The surface this binder covers is a shallow patch where helices of the target pack side by side: a greasy middle of proline, leucine and phenylalanine, with polar and acidic residues around it. The target is a four helix bundle protein from an unclassified member of the Planctomycetota, and the binder is a nanobody, a single antibody domain that reaches its target mostly through three loops, CDR1, CDR2 and CDR3. Every structure here is computed, and every binding effect is a prediction read from such models, not a measurement.

Target sequence: MSGTSYRDLEVWQSSMDLAVECYNLTKEIPQGENDALAGQLQRTAASIPATIAKGQAMQNPKEFFNHLSIANGSVAELETYLQIAERLDYIDSDHIKQLKQKAETIAASISRLQKPFADKIQQ
Starting nanobody: QVQLVETGGGLVQPGGSLRLSCTASGFTFSGNWMTWYRQAPGKQRELVAVITSNGLKTNYTDSVRGRFTISRDNTKNMVYLQMNSLKPEDTAVYYCNVLGGSSWGQGTQVTVSS

Folding the sequences together gives this model.
């Protein structure tokens, strides 16, 4: 099996934890009325670590930069859905605050990992 | 635990060359992208070069492109930085690391002065 090291990336590990927490969060959303919101939260949260993993596995610094940009966009999208759930009073504000903090930390980590590739993509 | 040992630094004149070596352990070396960073006095550590796990793709910061070459030997768990046409602004402590890693070795000092 080829050695794929995305599992060793701290940002992948943190985004996996965030995704699981978001799946658990959707149990707080009222059933039936808002299955679409719960689904959006789940899909977007899972896409963050998946996109990071895919980008690294492609063995190309240019592709990794592009996938990290997409992952960071997904963090912003996730934060938007969390804000919608909070404004609708579906989710406890303390729980949202905790998840928002983790999302911000992940976005900062993605940016730090990506920054060296921004001006230097030549292969 | 991740251990990184950098060697090969020294004092050289401008225009000179050095080859840095890094021995890495505590992780699956052949599965990981490897990097070189440098830190000049009073400055933040900056990326110099990166190499993919299979060794086939590299990237460099603009200030070293064409002068420095990163390479790796997955059979020896080694990563290298060949530094040619050295300039005084290349003076720094050089560190290798796994991409995204938070553990650092002691580094190796490179000093370029006449």
């Amino acid at each position: 099996m080829s050695g794929t090291s995305y599992r060793d990336l701290e940002v992948w590990q943190s985004s996996m934890d965030l995704a699981v927490e978001c799946y658990n969060l959707t149990k707080e959303i009222p059933q039936g009325e808002n299955d679409a919101l719960a689904g959006q939260l789940q899909r977007t949260a899972a896409s963050i670590p998946a996109t990071i993993a895919k980008g690294q596995a492609m063995q190309n610094p240019k592709e990794f930069f592009n996938h990290l940009s997409i992952a960071n966009g997904s963090v912003a999208e996730l934060e938007t859905y969390l804000q919608i759930a909070e404004r609708l009073d579906y989710i406890d504000s303390d729980h949202i605050k905790q998840l928002k903090q983790k999302a911000e930390t992940i976005a900062a980590s993605i940016s730090r990992l990506q920054k060296p590739f921004a001006d230097k993509i030549q292969q | 635990q991740v251990q990184l040992v950098e060697t090969g630094g020294g004092l050289v004149q401008p225009g000179g060359s050095l080859r840095l070596s890094c021995t890495a352990s505590g992780f699956t070396f052949s599965g990981n992208w490897m990097t070189w960073y440098r830190q000049a006095p009073g400055k933040q550590r900056e990326l110099v070069a990166v190499i993919t796990s299979n060794g086939l793709k590299t990237n460099y910061t603009d200030s070293v492109r064409g002068r420095f070459t990163i390479s790796r030997d997955n059979t020896k768990n080694m990563v290298y930085l060949q530094m040619n046409s050295l300039k005084p602004e290349d003076t720094a402590v050089y560190y290798c690391n796994v991409l995204g890693g938070s553990s650092w070795g002691q580094g190796t000092q490179v000093t370029v002065s006449s």

Residues are numbered sequentially along each chain. In the starting design, W33 of CDR1 covers the target's Q56, Q59, N60, P61 and F64. Beside it, L99 of CDR3 rests on F64 and L113, and V50 of CDR2 on F117. Around this core, G31 and N32 hold S5 and D8, while S53 holds Q59. Each variant below changes the current baseline, and replaces it only if its predicted binding is better.

The first variant carries S53I in CDR2 and G100A in CDR3. It is predicted to bind much more weakly, so the baseline stays. S53 hydrogen-bonds to the target's Q59 through both backbone and side chain, while G100 only grazes L113. The variant's pose is too uncertain to compare contacts, but isoleucine cannot replace the side-chain hydrogen bond, which may be part of the cost.

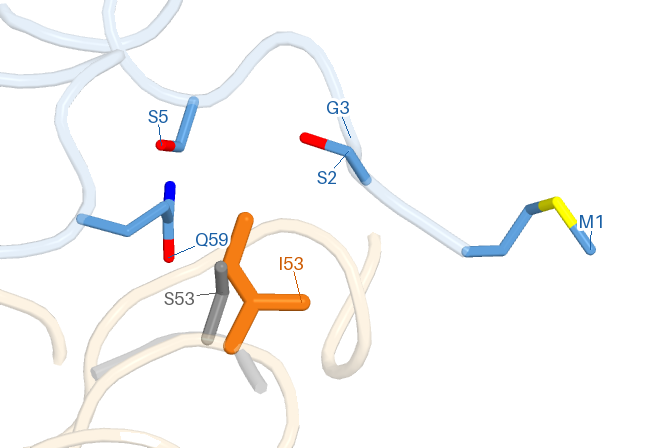
S53I, with the old side chain in gray, the new one in orange and target residues including S5 and Q59 in blue. Only one of the repeated predictions is pictured each time, with dashes for its possible hydrogen bonds; only those that persist from model to model count as bonds in the text.

Next come N32D in CDR1 with L99S and G100S in CDR3. The modelled interaction gets much weaker, and the baseline is kept. N32 touches the target's S5 and hydrogen-bonds to D8; L99 sits on F64 and L113. No reliable pose emerges, but an acid facing D8 and a small polar residue facing a greasy patch both look like poor matches. The two effects cannot be separated.

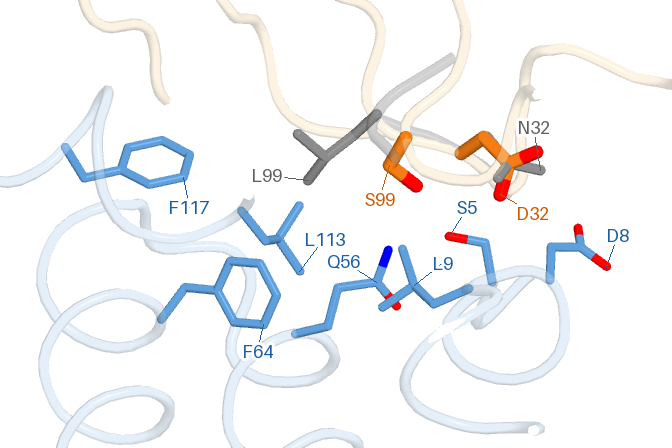
N32D and L99S, laid onto the earlier design's pose, near target residues D8, F64 and L113.

Another variant combines N32K in CDR1 with K57N and T58F in CDR2. It is expected to be a much weaker binder and is set aside. K57 lies against the target's P61, and T58 has no steady contact. Lysine's positive charge might seem to suit D8, yet it does not rescue this combination. With the pose unsettled, the contacts don't say which change hurts.

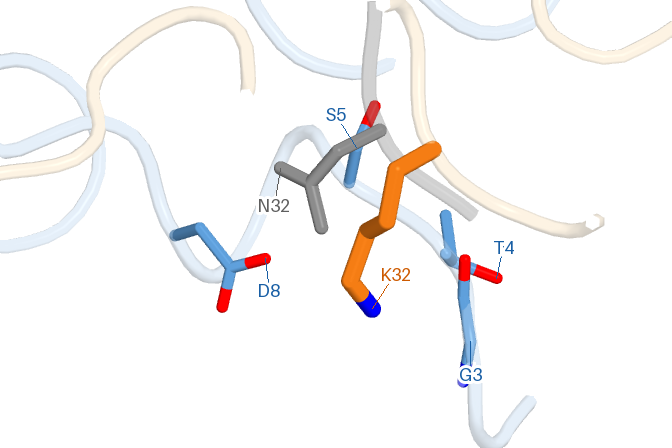
N32K near target residues S5 and D8.

W33L and N54V swap a CDR1 and a CDR2 residue for smaller greasy ones. The variant is predicted to bind far more weakly, leaving the baseline unchanged. W33 is the broad centre of the interface, and N54 rests on the target's Q59. Leucine is smaller than tryptophan and has no aromatic ring, so it probably covers less of the patch, though the model gives no dependable pose to confirm this.

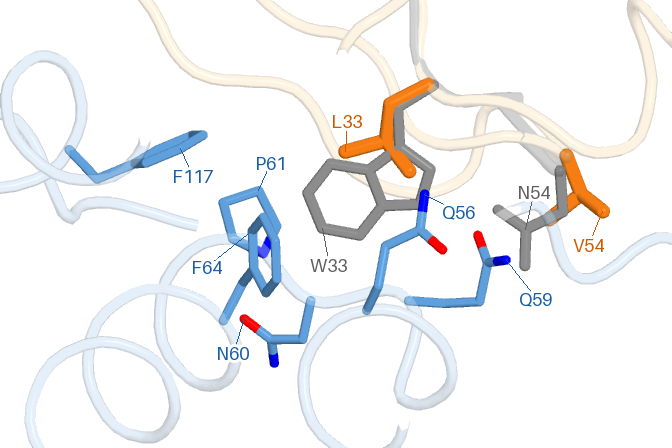
W33L and N54V, laid onto the earlier design's pose, near target residues Q59, P61 and F64.

N32Q and T52S are gentler swaps, one in CDR1 and one in CDR2. Even so, the modelled interaction becomes much weaker, and the baseline holds. N32 bonds to the target's D8, and T52 touches Q59 and P61. Glutamine keeps asparagine's amide but is longer, so it may not fit the same space. The modelled pose is too uncertain to test that.

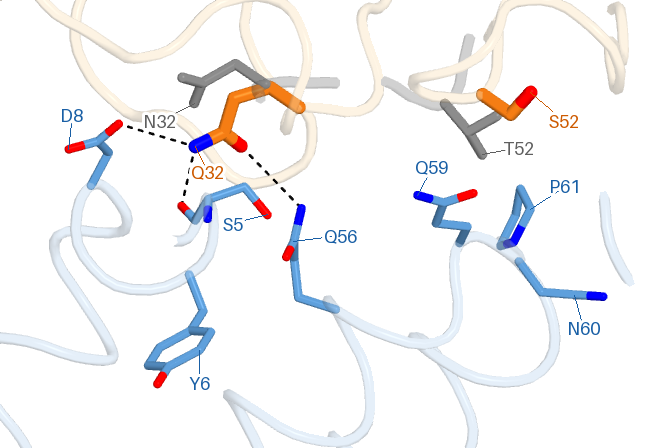
N32Q and T52S near target residues S5, D8, Q59 and P61.

In the next variant, G31S and W33F alter CDR1 while S53G alters CDR2. It is expected to be a weaker binder, and the baseline remains. G31 hydrogen-bonds to the target's S5 through its backbone, W33 covers the central patch, and S53 holds Q59. Phenylalanine is smaller than tryptophan, and glycine has no side chain to bond with, so lost contact is a likely cause. The placement is not confident enough to divide the blame.

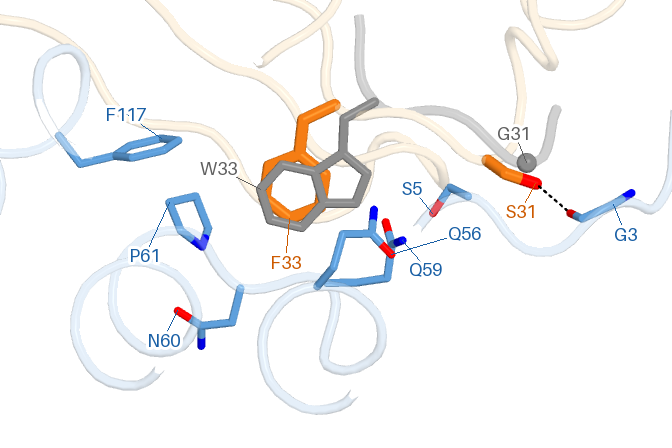
G31S and W33F near target residues S5, Q59, P61 and F117.

W33F returns, now paired with K57W in CDR2. This variant is predicted to bind about as well as the baseline, which therefore stays. F33 gives up W33's contacts and touches only the target's F117, while W57 lies on P61, F117 and K120. Elsewhere, T28, G31 and S102 gain hydrogen bonds to D8, Q56 and E10, but S53 loses its backbone bond to Q59 and N59 leaves P61. The new tryptophan may offset the loss of the old one.

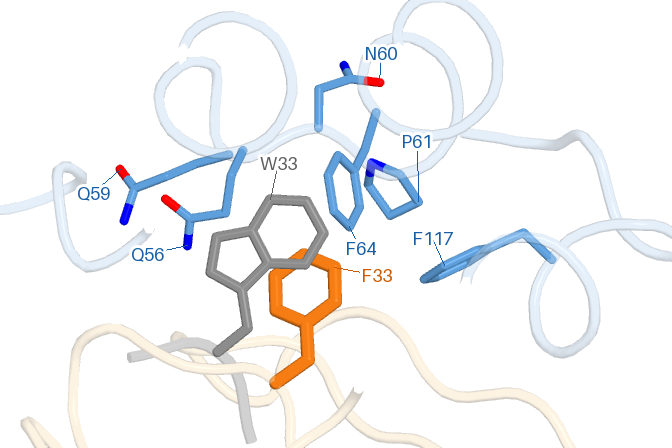
W33F near target residues Q59, P61, F64 and F117.

S30D in CDR1 joins S53G in CDR2. The modelled interaction gets weaker, so this variant is not carried forward. Residue 30 hardly matters to the contacts, brushing the target's G3 before and S2 after. At position 53, the backbone bond to Q59 survives, but the side-chain bond disappears. That loss is the clearest candidate for the weaker prediction, though S30D is not ruled out.

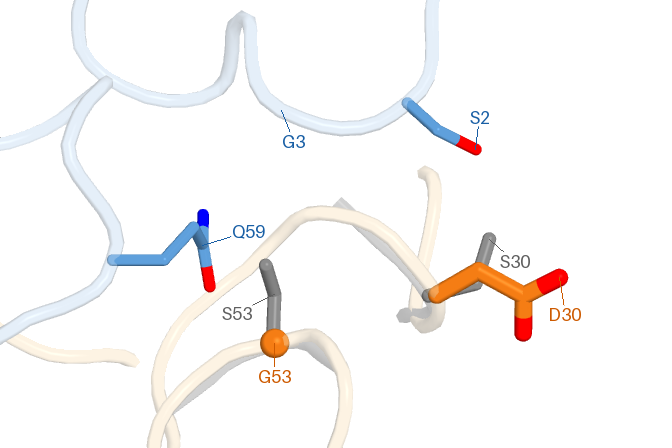
S30D and S53G near target residues S2, G3 and Q59.

G31L places a large side chain in CDR1, while N54K and K57L alter CDR2. The variant is expected to be a much weaker binder, and the baseline is retained. G31 meets the target's S5 through its backbone, N54 touches Q59, and K57 touches P61. Leucine's bulk may crowd the close approach that glycine allows, but without a trustworthy pose this stays a guess.

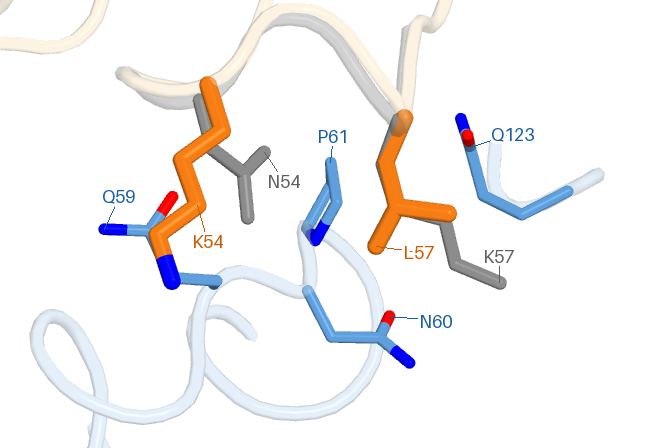
N54K and K57L, laid onto the earlier design's pose, near target residues Q59, N60 and P61.

N32G and T58L change CDR1 and CDR2. Predicted binding is weaker, and the baseline does not move. Glycine removes the side chain that touches the target's S5 and bonds to D8, a plausible reason for the drop. T58 has no steady contact to lose, and the uncertain pose shows nothing dependable for L58.

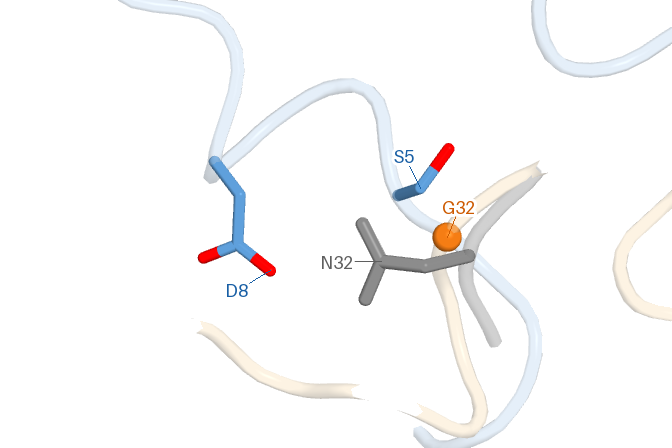
N32G near target residues S5 and D8.

S53H and K57L in CDR2 accompany L99I in CDR3. This variant is predicted to bind much more weakly and is dropped. S53 bonds to the target's Q59, K57 touches P61, and L99 fills the space by F64 and L113. Isoleucine is as greasy as leucine but branches differently, so shape may matter there. Histidine's larger ring may also fit badly at 53; the doubtful pose cannot decide between them.

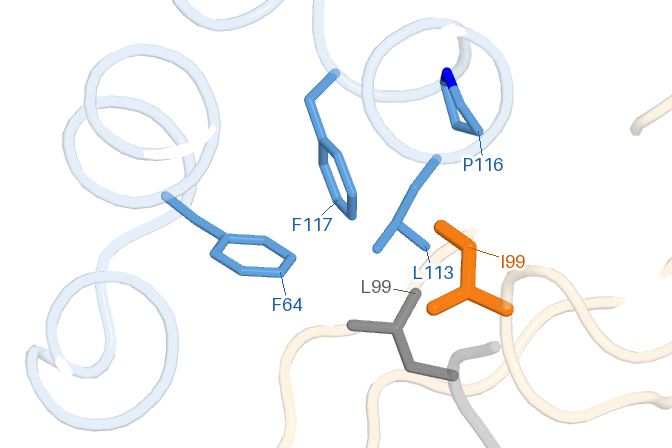
L99I near target residues F64, L113 and F117.

N32H in CDR1, V50L in CDR2 and G100D in CDR3 come together. The variant is predicted to bind more tightly and becomes the new baseline. H32 keeps the contacts with the target's S5 and D8. L50 still lies on F117 and adds P61, and W33 also reaches F117. D100 touches L9 and L113, and its side chain hydrogen-bonds to the backbone of E10. These added contacts plausibly help, but the changes are not tested apart.

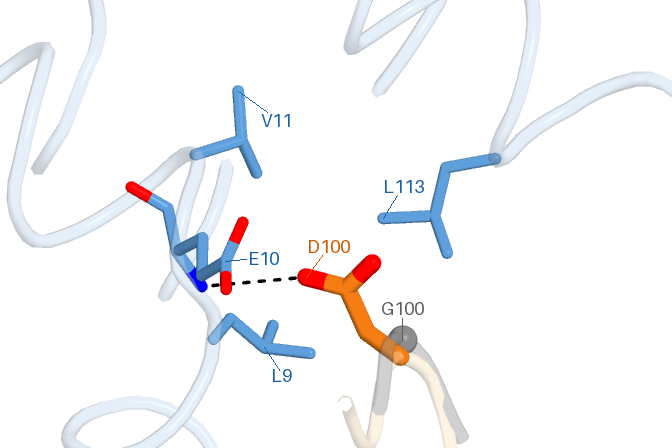
G100D near target residues L9, E10 and L113.

From that baseline, H32S, T52I and D100G are tried together. The modelled interaction gets much weaker, and the baseline stays. S32 only grazes the target's S5 and loses D8; G100 loses its bond to E10 and its firm contacts. I52 still touches Q59 and P61. The pose also shifts, with N54 leaving Q59 and N59 leaving K120. The missing polar side chains are a likely cause.

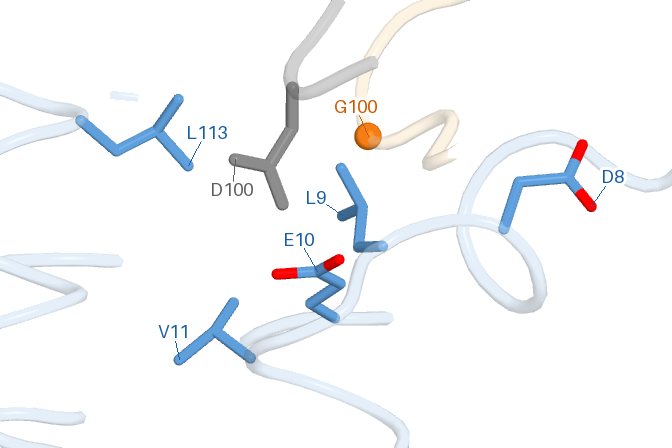
D100G near target residues L9, E10 and L113.

T52I appears again, this time with K57W, both in CDR2. This variant is expected to be a stronger binder, and it becomes the baseline. I52 now touches the target's P61 but not Q59, while W57 covers P61 and F117. As the pose shifts, L50 reaches P116 and D100 gains a backbone-to-backbone bond with E10. S53's backbone bond to Q59 is lost, as are N54's contact with Q59 and N59's with K120. Tryptophan's broad ring suits this greasy patch, which may outweigh those losses.

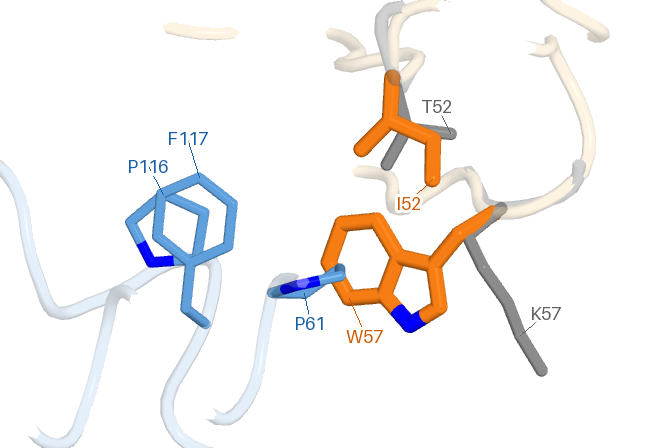
T52I and K57W, with the old binder laid onto the new pose, near target residues P61, P116 and F117.

Two changes follow, G31L in CDR1 and L99S in CDR3. Predicted binding falls sharply, and the baseline is kept. G31's backbone bonds to the target's S5 and Q59 give way to L31 touching G3. L99 covers L9, F64, L113 and F117, whereas S99 only brushes L9. W33 also loses its hold on Q59 and N60 as the pose shifts. A small polar serine is a poor substitute in such a greasy setting, though G31L may contribute.

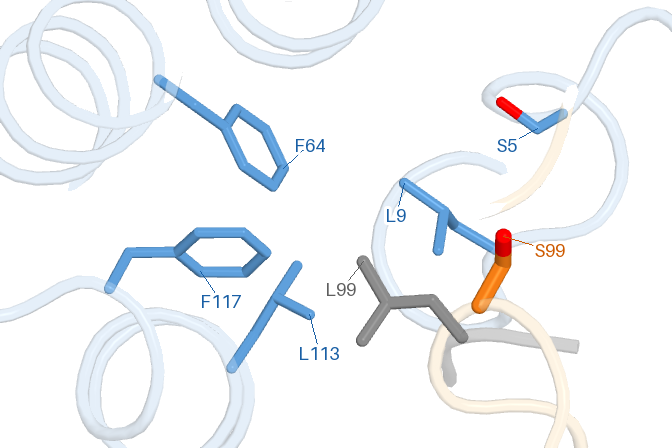
L99S near target residues L9, F64, L113 and F117.

L56D in CDR2 is paired with G101S in CDR3. The modelled interaction gets stronger, and this variant becomes the baseline. Neither residue explains it directly: position 56 has no steady contact before or after, and position 101 moves from grazing the target's D8 to grazing E10. Nearby, N59 gains a hydrogen bond to D119 and contact with K120, while L50 leaves P116 and S102 no longer packs against E10. D100 is no longer close to E10's like charge, but D62 now sits close to D119's. The cause stays open.

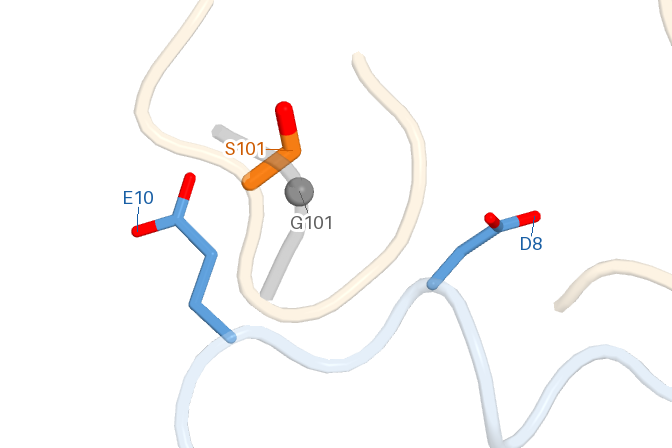
G101S near target residues D8 and E10.

That variant is the best design overall. It combines N32H, V50L, T52I, L56D, K57W, G100D and G101S, and is predicted to bind far more tightly than the starting nanobody.

Best design: QVQLVETGGGLVQPGGSLRLSCTASGFTFSGHWMTWYRQAPGKQRELVALIISNGDWTNYTDSVRGRFTISRDNTKNMVYLQMNSLKPEDTAVYYCNVLDSSSWGQGTQVTVSS

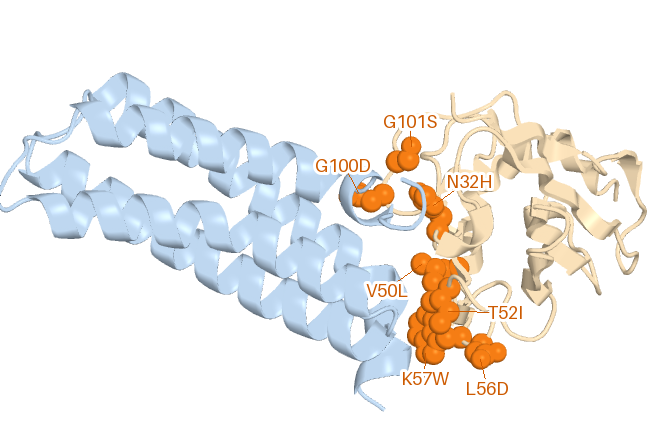
The whole final complex, with the target in pale blue, the binder in pale orange and the changed side chains as orange spheres.

This target wants a greasy, partly aromatic centre with well-placed polar contacts at its edge. The predictions favor keeping W33 over the patch from Q56 to F64 and F117, and leucine at 99 against L9, F64, L113 and F117; each replacement of L99 comes in a much weaker combination. At 57, tryptophan is the best supported choice, resting on P61, F117 and K120, while asparagine and leucine appear only in weaker variants. L50 and I52 add greasy contact, but I52 does not rescue a variant that loses H32 and D100.

At the edge, the predictions favor histidine at 32, facing S5 and D8, and aspartate at 100, bonding to the backbone of E10. They also favor keeping G31, whose backbone reaches S5, and S53, which bonds to Q59. What to avoid is bulk at 31, an acid at 32 facing D8, and small polar residues at 99. Most of these changes are tested in combination, so each lesson is a lead to check one change at a time.